Mutating a minibinder against an HTH merR-type domain-containing protein

The target was an HTH merR-type domain-containing protein.

Target sequence: MLIGELSRRTGVSTRLLRYYEEQGLLTPGRGTNGYRHYGEDAVLTVQRIRVLLGAGLTTEVIRTVLPCVRGTGTGFEWCTEVRSVLEGELASMDARIDALRRNRDAVAAYLAQPADGASRNEAP

Starting binder: QSLLEKLKSVENPYQLAMVVGEAFDDDDEDDDEFNKALRKALDVFRRAGGMTPSAIAEIASIIEEALQ

All structures and binding outcomes here were predicted, with no affinity measurements behind them.

The first design combined p.Phe34Leu and p.Gly49Leu. The binder's Phe34 had rested against the target's Arg15, Leu16 and Tyr19, while Gly49, in a loop, had no lasting contact. Predicted binding was far weaker than for the starting binder, which remained the incumbent. No reliable pose emerged. Leucine may have underfilled the aromatic ring's space, or the loop may have needed glycine's flexibility.

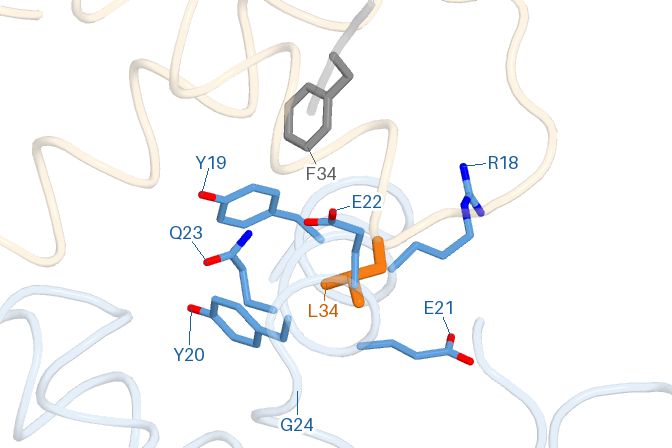
The p.Phe34Leu variant is laid onto the earlier pose near target Arg18, Tyr19 and Glu22, with the old side chain gray, the new one orange and target residues blue. Throughout, dashed lines are the polar contacts of just the one model drawn; the description keeps to bonds found in a majority of the models.

Next came p.Asp28Glu with p.Asp31Thr. Both aspartates had formed salt bridges to the target's Arg15; Asp28 also hydrogen-bonded to it through its backbone, and Asp31 also paired with Arg18. The design was inferior by the score. Glu28 paired with Arg18 instead, Thr31 only grazed Arg15, and the binder lost Phe34's contact with Tyr19 and Arg39's salt bridge to Glu22. Weaker charge pairing around Arg15 probably contributed.

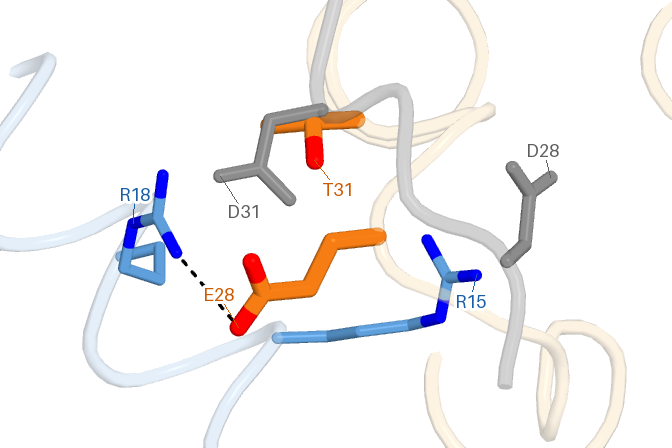
Mutations p.Asp31Thr and p.Asp28Glu are shown with target Arg15 and Arg18.

The mutations p.Phe24Tyr and p.Leu38Val changed helical residues that lay against the target's Arg15 and Tyr19, respectively. This was a poorer predicted binder than the incumbent. Both replacements kept their partners, so the contacts offered no clear explanation, although the shorter valine may have covered the tyrosine ring less well.

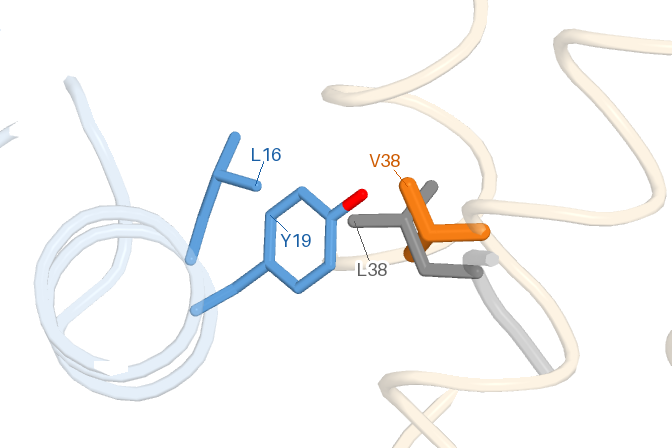
Mutation p.Leu38Val is shown beside target Leu16 and Tyr19.

Another design paired p.Phe24Tyr, at the same Arg15 contact, with p.Leu42Gln, whose leucine touched the target's Tyr19. Predicted binding was much weaker, and the binder could not be placed with confidence. Tyr24 had allowed a pose in the preceding design, so suspicion fell on the polar glutamine, alone or in combination.

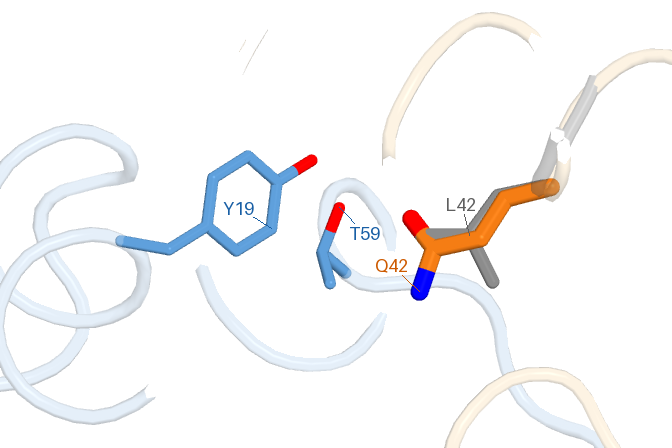
The p.Leu42Gln variant is laid onto the earlier pose near target Tyr19 and Thr59.

In p.Leu42Asn with p.Arg46Lys, the leucine against the target's Tyr19 was replaced along with an arginine that just brushed Thr58. The result was inferior by the score. Lys46 settled against Thr58, but Asn42 hardly reached Tyr19, and the binder lost Asp30's backbone hydrogen bond to Arg15 and Phe34's contact with Leu16. As with glutamine, an amide may have been a poor substitute for leucine's nonpolar surface.

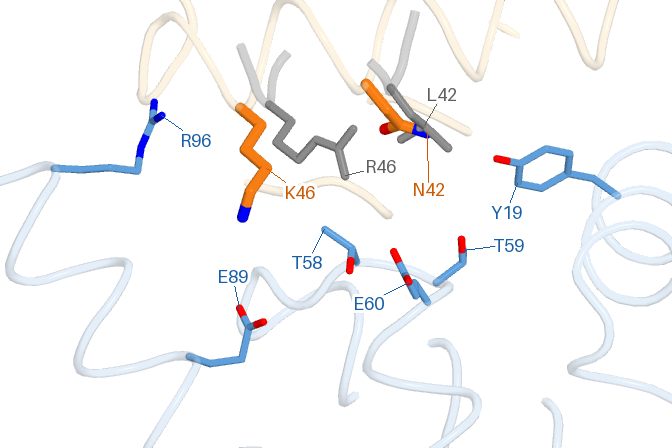
Mutations p.Arg46Lys and p.Leu42Asn are shown with target residues including Tyr19, Thr58 and Arg96.

The following design carried p.Tyr14Phe and p.Met18Ser. Tyr14 had leaned on the target's Arg50 and Leu53, while Met18 skimmed Gly11 and Leu16. Predicted binding was weaker. Phe14 kept both partners and added Val12, but Ser18 made no lasting contact, and the binder's Asp30, Arg39 and Leu42 lost their links to Arg15, Glu22 and Tyr19. These distant losses suggested a shifted fit that could not be assigned to either mutation.

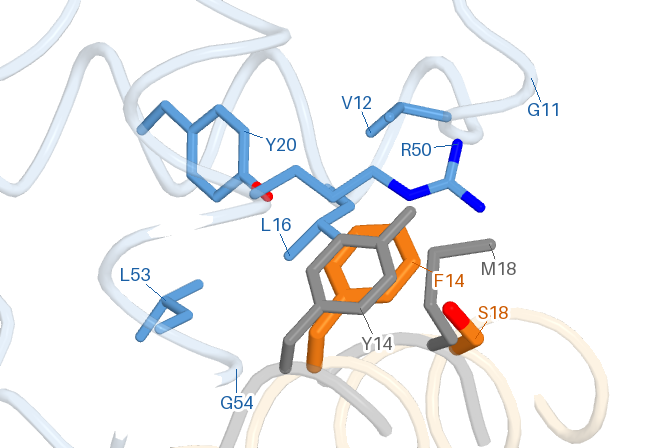
Mutations p.Tyr14Phe and p.Met18Ser are shown with target residues including Val12, Leu16, Arg50 and Leu53.

Then p.Met18Glu was combined with p.Asp28Pro, replacing that marginal methionine and the aspartate holding the target's Arg15 by a salt bridge and a backbone bond. The design was a poorer predicted binder. Glu18 found no stable partner, and Pro28 only grazed Arg15 and Arg18. Backbone bonds to Arg15 moved from the binder's Asp25 and Asp30 to Phe24 and Asp27, while Tyr14 gained contact with Leu16 and Phe34 lost it. These mixed changes gave no single cause.

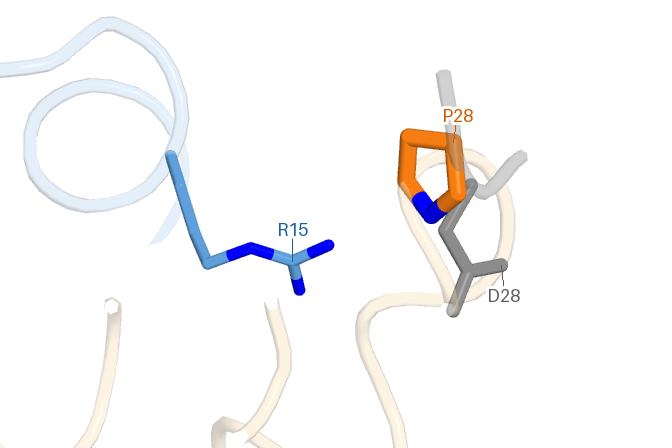
Mutation p.Asp28Pro is shown beside target Arg15.

The pair p.Tyr14Ile and p.Asp28Tyr altered the ring against the target's Arg50 and Leu53 and the acid paired with Arg15. It was far inferior by the score, with no dependable pose. Isoleucine, branched near the backbone, may have failed to reproduce the ring's flat surface, and tyrosine may have crowded the binder's acidic stretch.

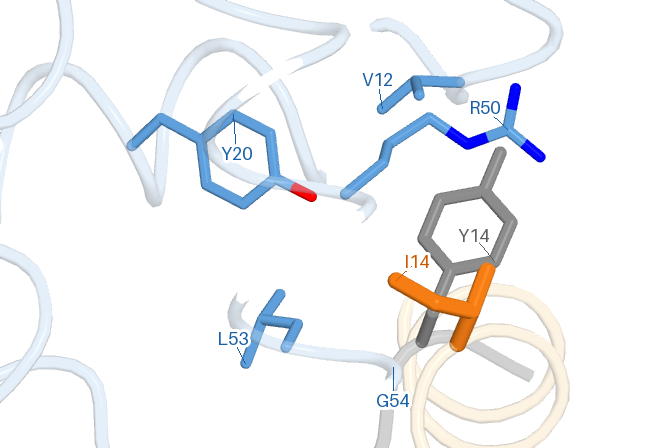
Mutation p.Tyr14Ile is shown with target residues including Val12, Arg50 and Leu53.

With p.Glu29Asp and p.Leu38Ile, the changes fell on a glutamate at the fringe of the target's Arg15 and the leucine against Tyr19. Predicted binding was essentially unchanged, and the starting binder remained the incumbent. Asp29 stayed marginal, Ile38 kept the Tyr19 contact, and the binder's Asp26 gained a hydrogen bond to Thr14. Preserving the charge at one site and the nonpolar volume at the other presumably explained the tolerance.

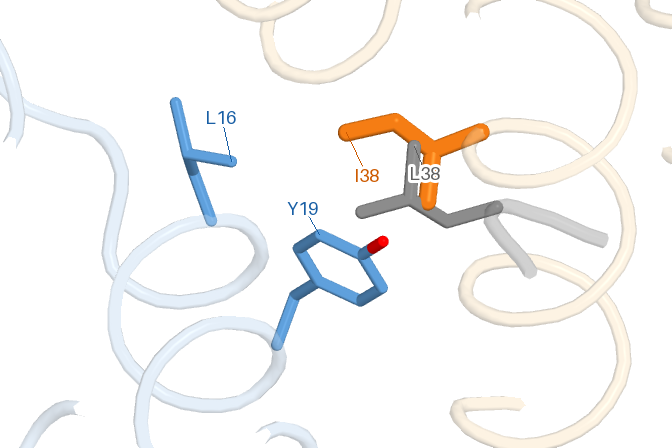
Mutation p.Leu38Ile is shown beside target Leu16 and Tyr19.

A further design introduced p.Asn12Phe and p.Tyr14Trp. Asn12, in a loop, had sat against the target's Gly54, close to Tyr14's partners Arg50 and Leu53. This was a much poorer predicted binder, and its position on the target was uncertain. Two enlarged side chains may have been too much where the chains approached closely.

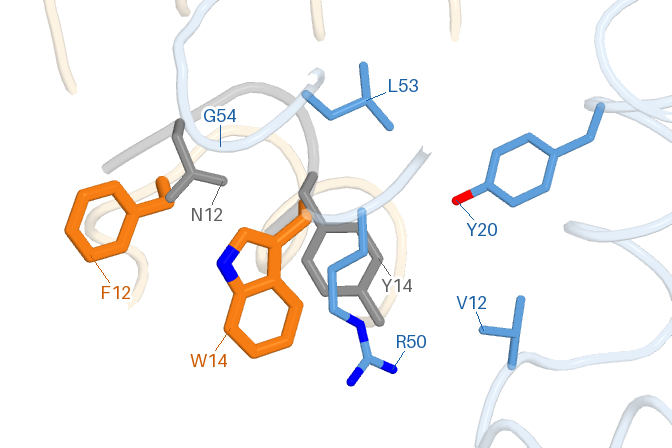
Mutations p.Tyr14Trp and p.Asn12Phe are shown with target residues including Arg50, Leu53 and Gly54.

The mutations p.Ala17Phe and p.Leu38Phe put rings where alanine had touched the target's Leu16 and leucine had touched Tyr19. Predicted binding was far weaker, and no trustworthy pose was found. One or both rigid rings probably crowded the space between the binder's helices and the target's.

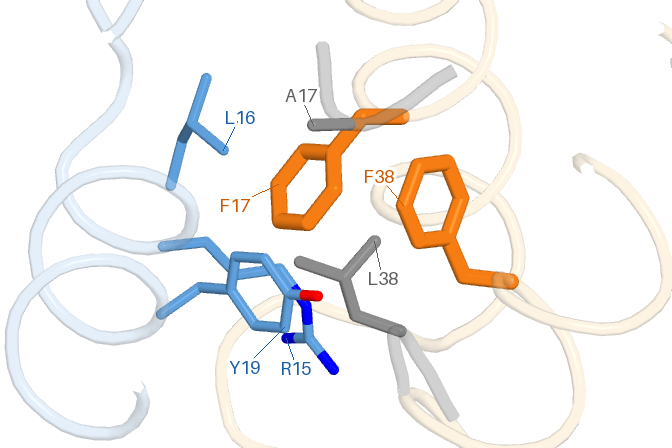
Mutations p.Ala17Phe and p.Leu38Phe are shown with target Arg15, Leu16 and Tyr19.

Next, p.Asp25Gly accompanied p.Asp28Pro. Both aspartates had made backbone hydrogen bonds to the target's Arg15, and Asp28 also a salt bridge. The design was superior by the score and became the incumbent. Gly25 kept its backbone bond, Pro28 lay against Arg18, and the binder's Asp27 gained a backbone bond to Arg15, although Asp30 lost its own and Leu42 left Tyr19. Pro28 had fared differently alongside Glu18, so context apparently mattered. Glycine may have let the loop turn while proline steadied the start of the third helix.

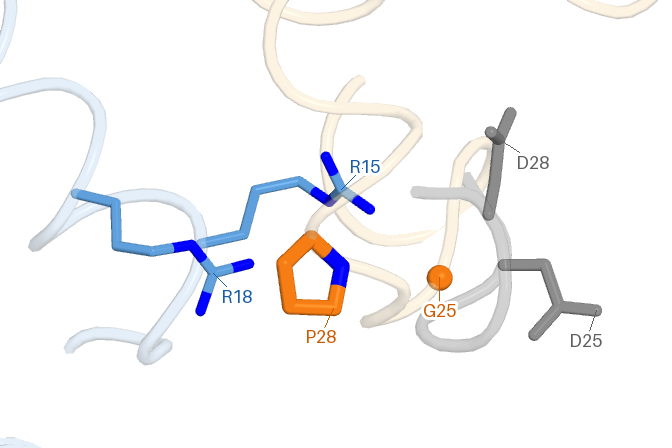
Mutations p.Asp28Pro and p.Asp25Gly are shown near target Arg15 and Arg18, with the old binder laid onto the new pose.

On that background came p.Met18Glu and p.Gly21Ala. Met18 now lacked any consistent target contact, and Gly21 only brushed the target's Arg15. Predicted binding was stronger, and both mutations passed into the new incumbent. Ala21 nestled against Arg15 and Leu16, whereas Glu18 merely grazed Leu16. The added methyl group plausibly filled a gap and stabilized the second helix, though its effect was never isolated.

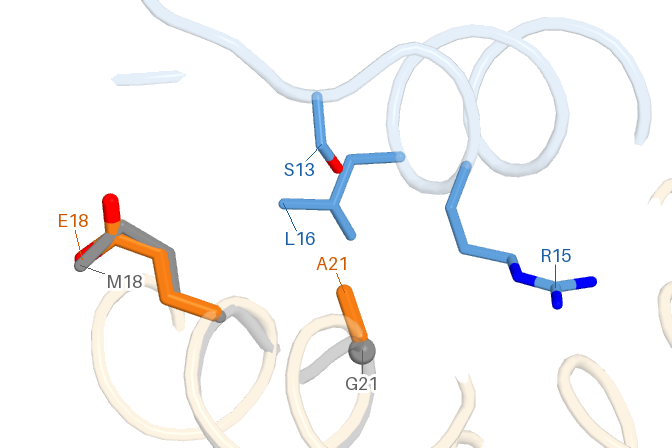
Mutations p.Gly21Ala and p.Met18Glu are shown with target Ser13, Arg15 and Leu16.

The mutations p.Glu18Leu and p.Phe24Ile replaced residues that by then only skimmed the target's Leu16 and Arg15, respectively. The design was far inferior by the score. Both replacements remained peripheral. The binder's Asp26 gained a salt bridge to Arg15, but Ala21 lost Leu16 and Pro28 lost Arg18. The size of the drop was hard to explain from contacts; the original residues may have supported the binder's own shape.

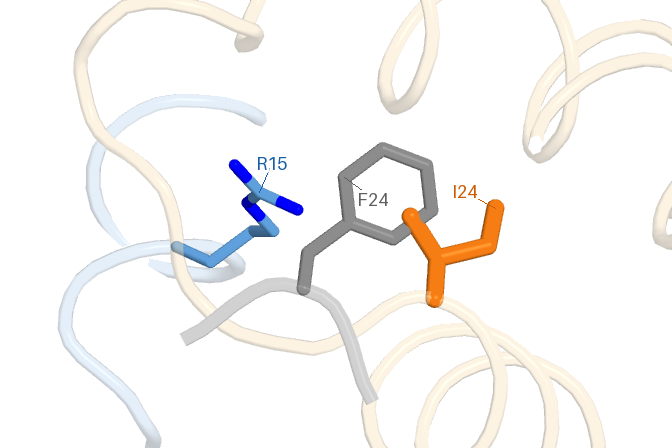
Mutation p.Phe24Ile is shown beside target Arg15.

In p.Tyr14His with p.Gly25Ala, the tyrosine had been touching the target's Leu16, Arg50 and Leu53, and the glycine backbone had bonded to Arg15. This was a poorer predicted binder than the incumbent. His14 kept only Arg50, Ala25 lost its bond, and Ala21 and Pro28 lost Leu16 and Arg18. New contacts, from the binder's Pro13 to Gly54 and Glu18 to Ser13, did not compensate. Histidine was probably too small and polar for the leucines, and alanine may have disfavored the loop's turn.

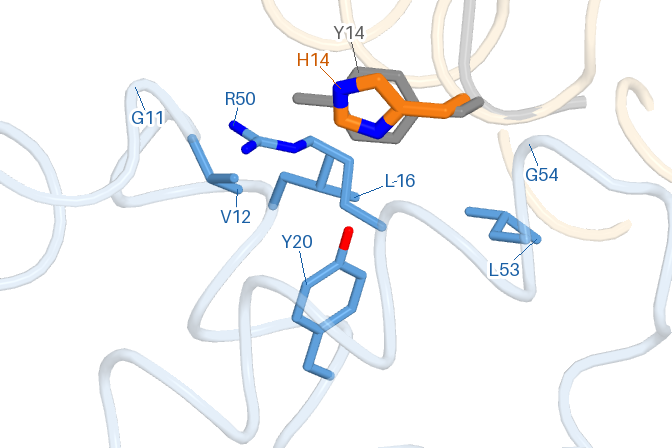
Mutation p.Tyr14His is shown with target residues including Leu16, Arg50 and Leu53.

The pair p.Ala17Gln and p.Arg39Asn changed the alanine against the target's Leu16 and the arginine salt-bridged to Glu22. Predicted binding was stronger, and this design became the incumbent. Gln17 kept the Leu16 contact and hydrogen-bonded to Tyr20, while Asn39 traded the salt bridge for a hydrogen bond to Tyr19. Amides likely suited these partly polar tyrosines, and flexible glutamine could reach where phenylalanine may not have fitted. The two contributions were not separated.

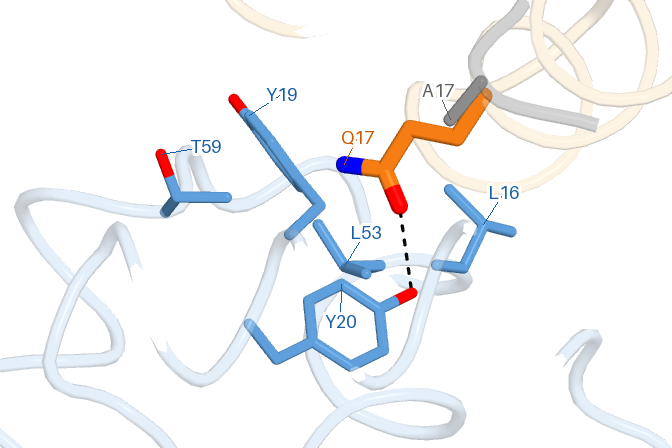
Mutation p.Ala17Gln is shown with target residues including Leu16, Tyr19 and Tyr20.

That design was the best of the run, a far better predicted binder than the start, with a confidently modelled interface. It carried p.Ala17Gln, p.Met18Glu, p.Gly21Ala, p.Asp25Gly, p.Asp28Pro and p.Arg39Asn.

Final binder: QSLLEKLKSVENPYQLQEVVAEAFGDDPEDDDEFNKALNKALDVFRRAGGMTPSAIAEIASIIEEALQ

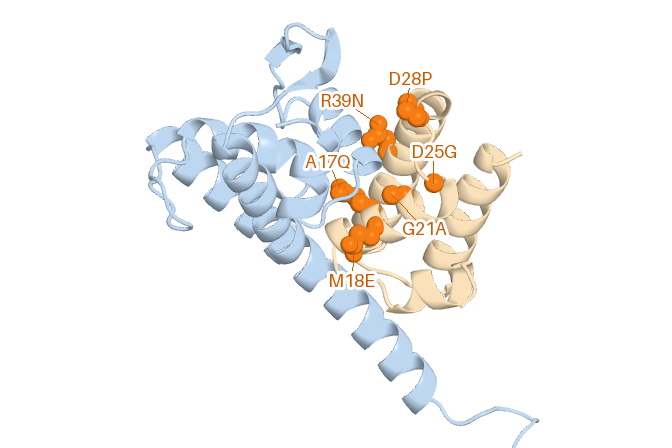
The final complex is shown with the target pale blue, the binder pale orange and the side chains that differ from the start as orange spheres.

The predictions favored a binder that embraced the target helix bearing Arg15, Leu16, Arg18, Tyr19 and Tyr20. The arginines were met by acids at binder positions 26 and 31, backbone hydrogen bonds from Gly25 and Asp27, and the ring of Pro28. Leu16 and Tyr19 suited close nonpolar contact from Ala21, Phe34 and a leucine-sized residue at 38, with amides at 17 and 39 bonding to the target's tyrosines. The second patch, around target Arg50, Leu53, Gly54 and Gly56, was covered by the binder's Asn12, Pro13 and Tyr14.

Because mutations always came in pairs, the cautions are tentative. The predictions argued against bulky rings at binder positions 12, 17 and 38, amides at 42, removal of the acid at 31, and replacement of Tyr14, Phe24 or Phe34. They favored a well-shaped loop, snug packing and well-placed hydrogen bonds, even at the cost of a salt bridge.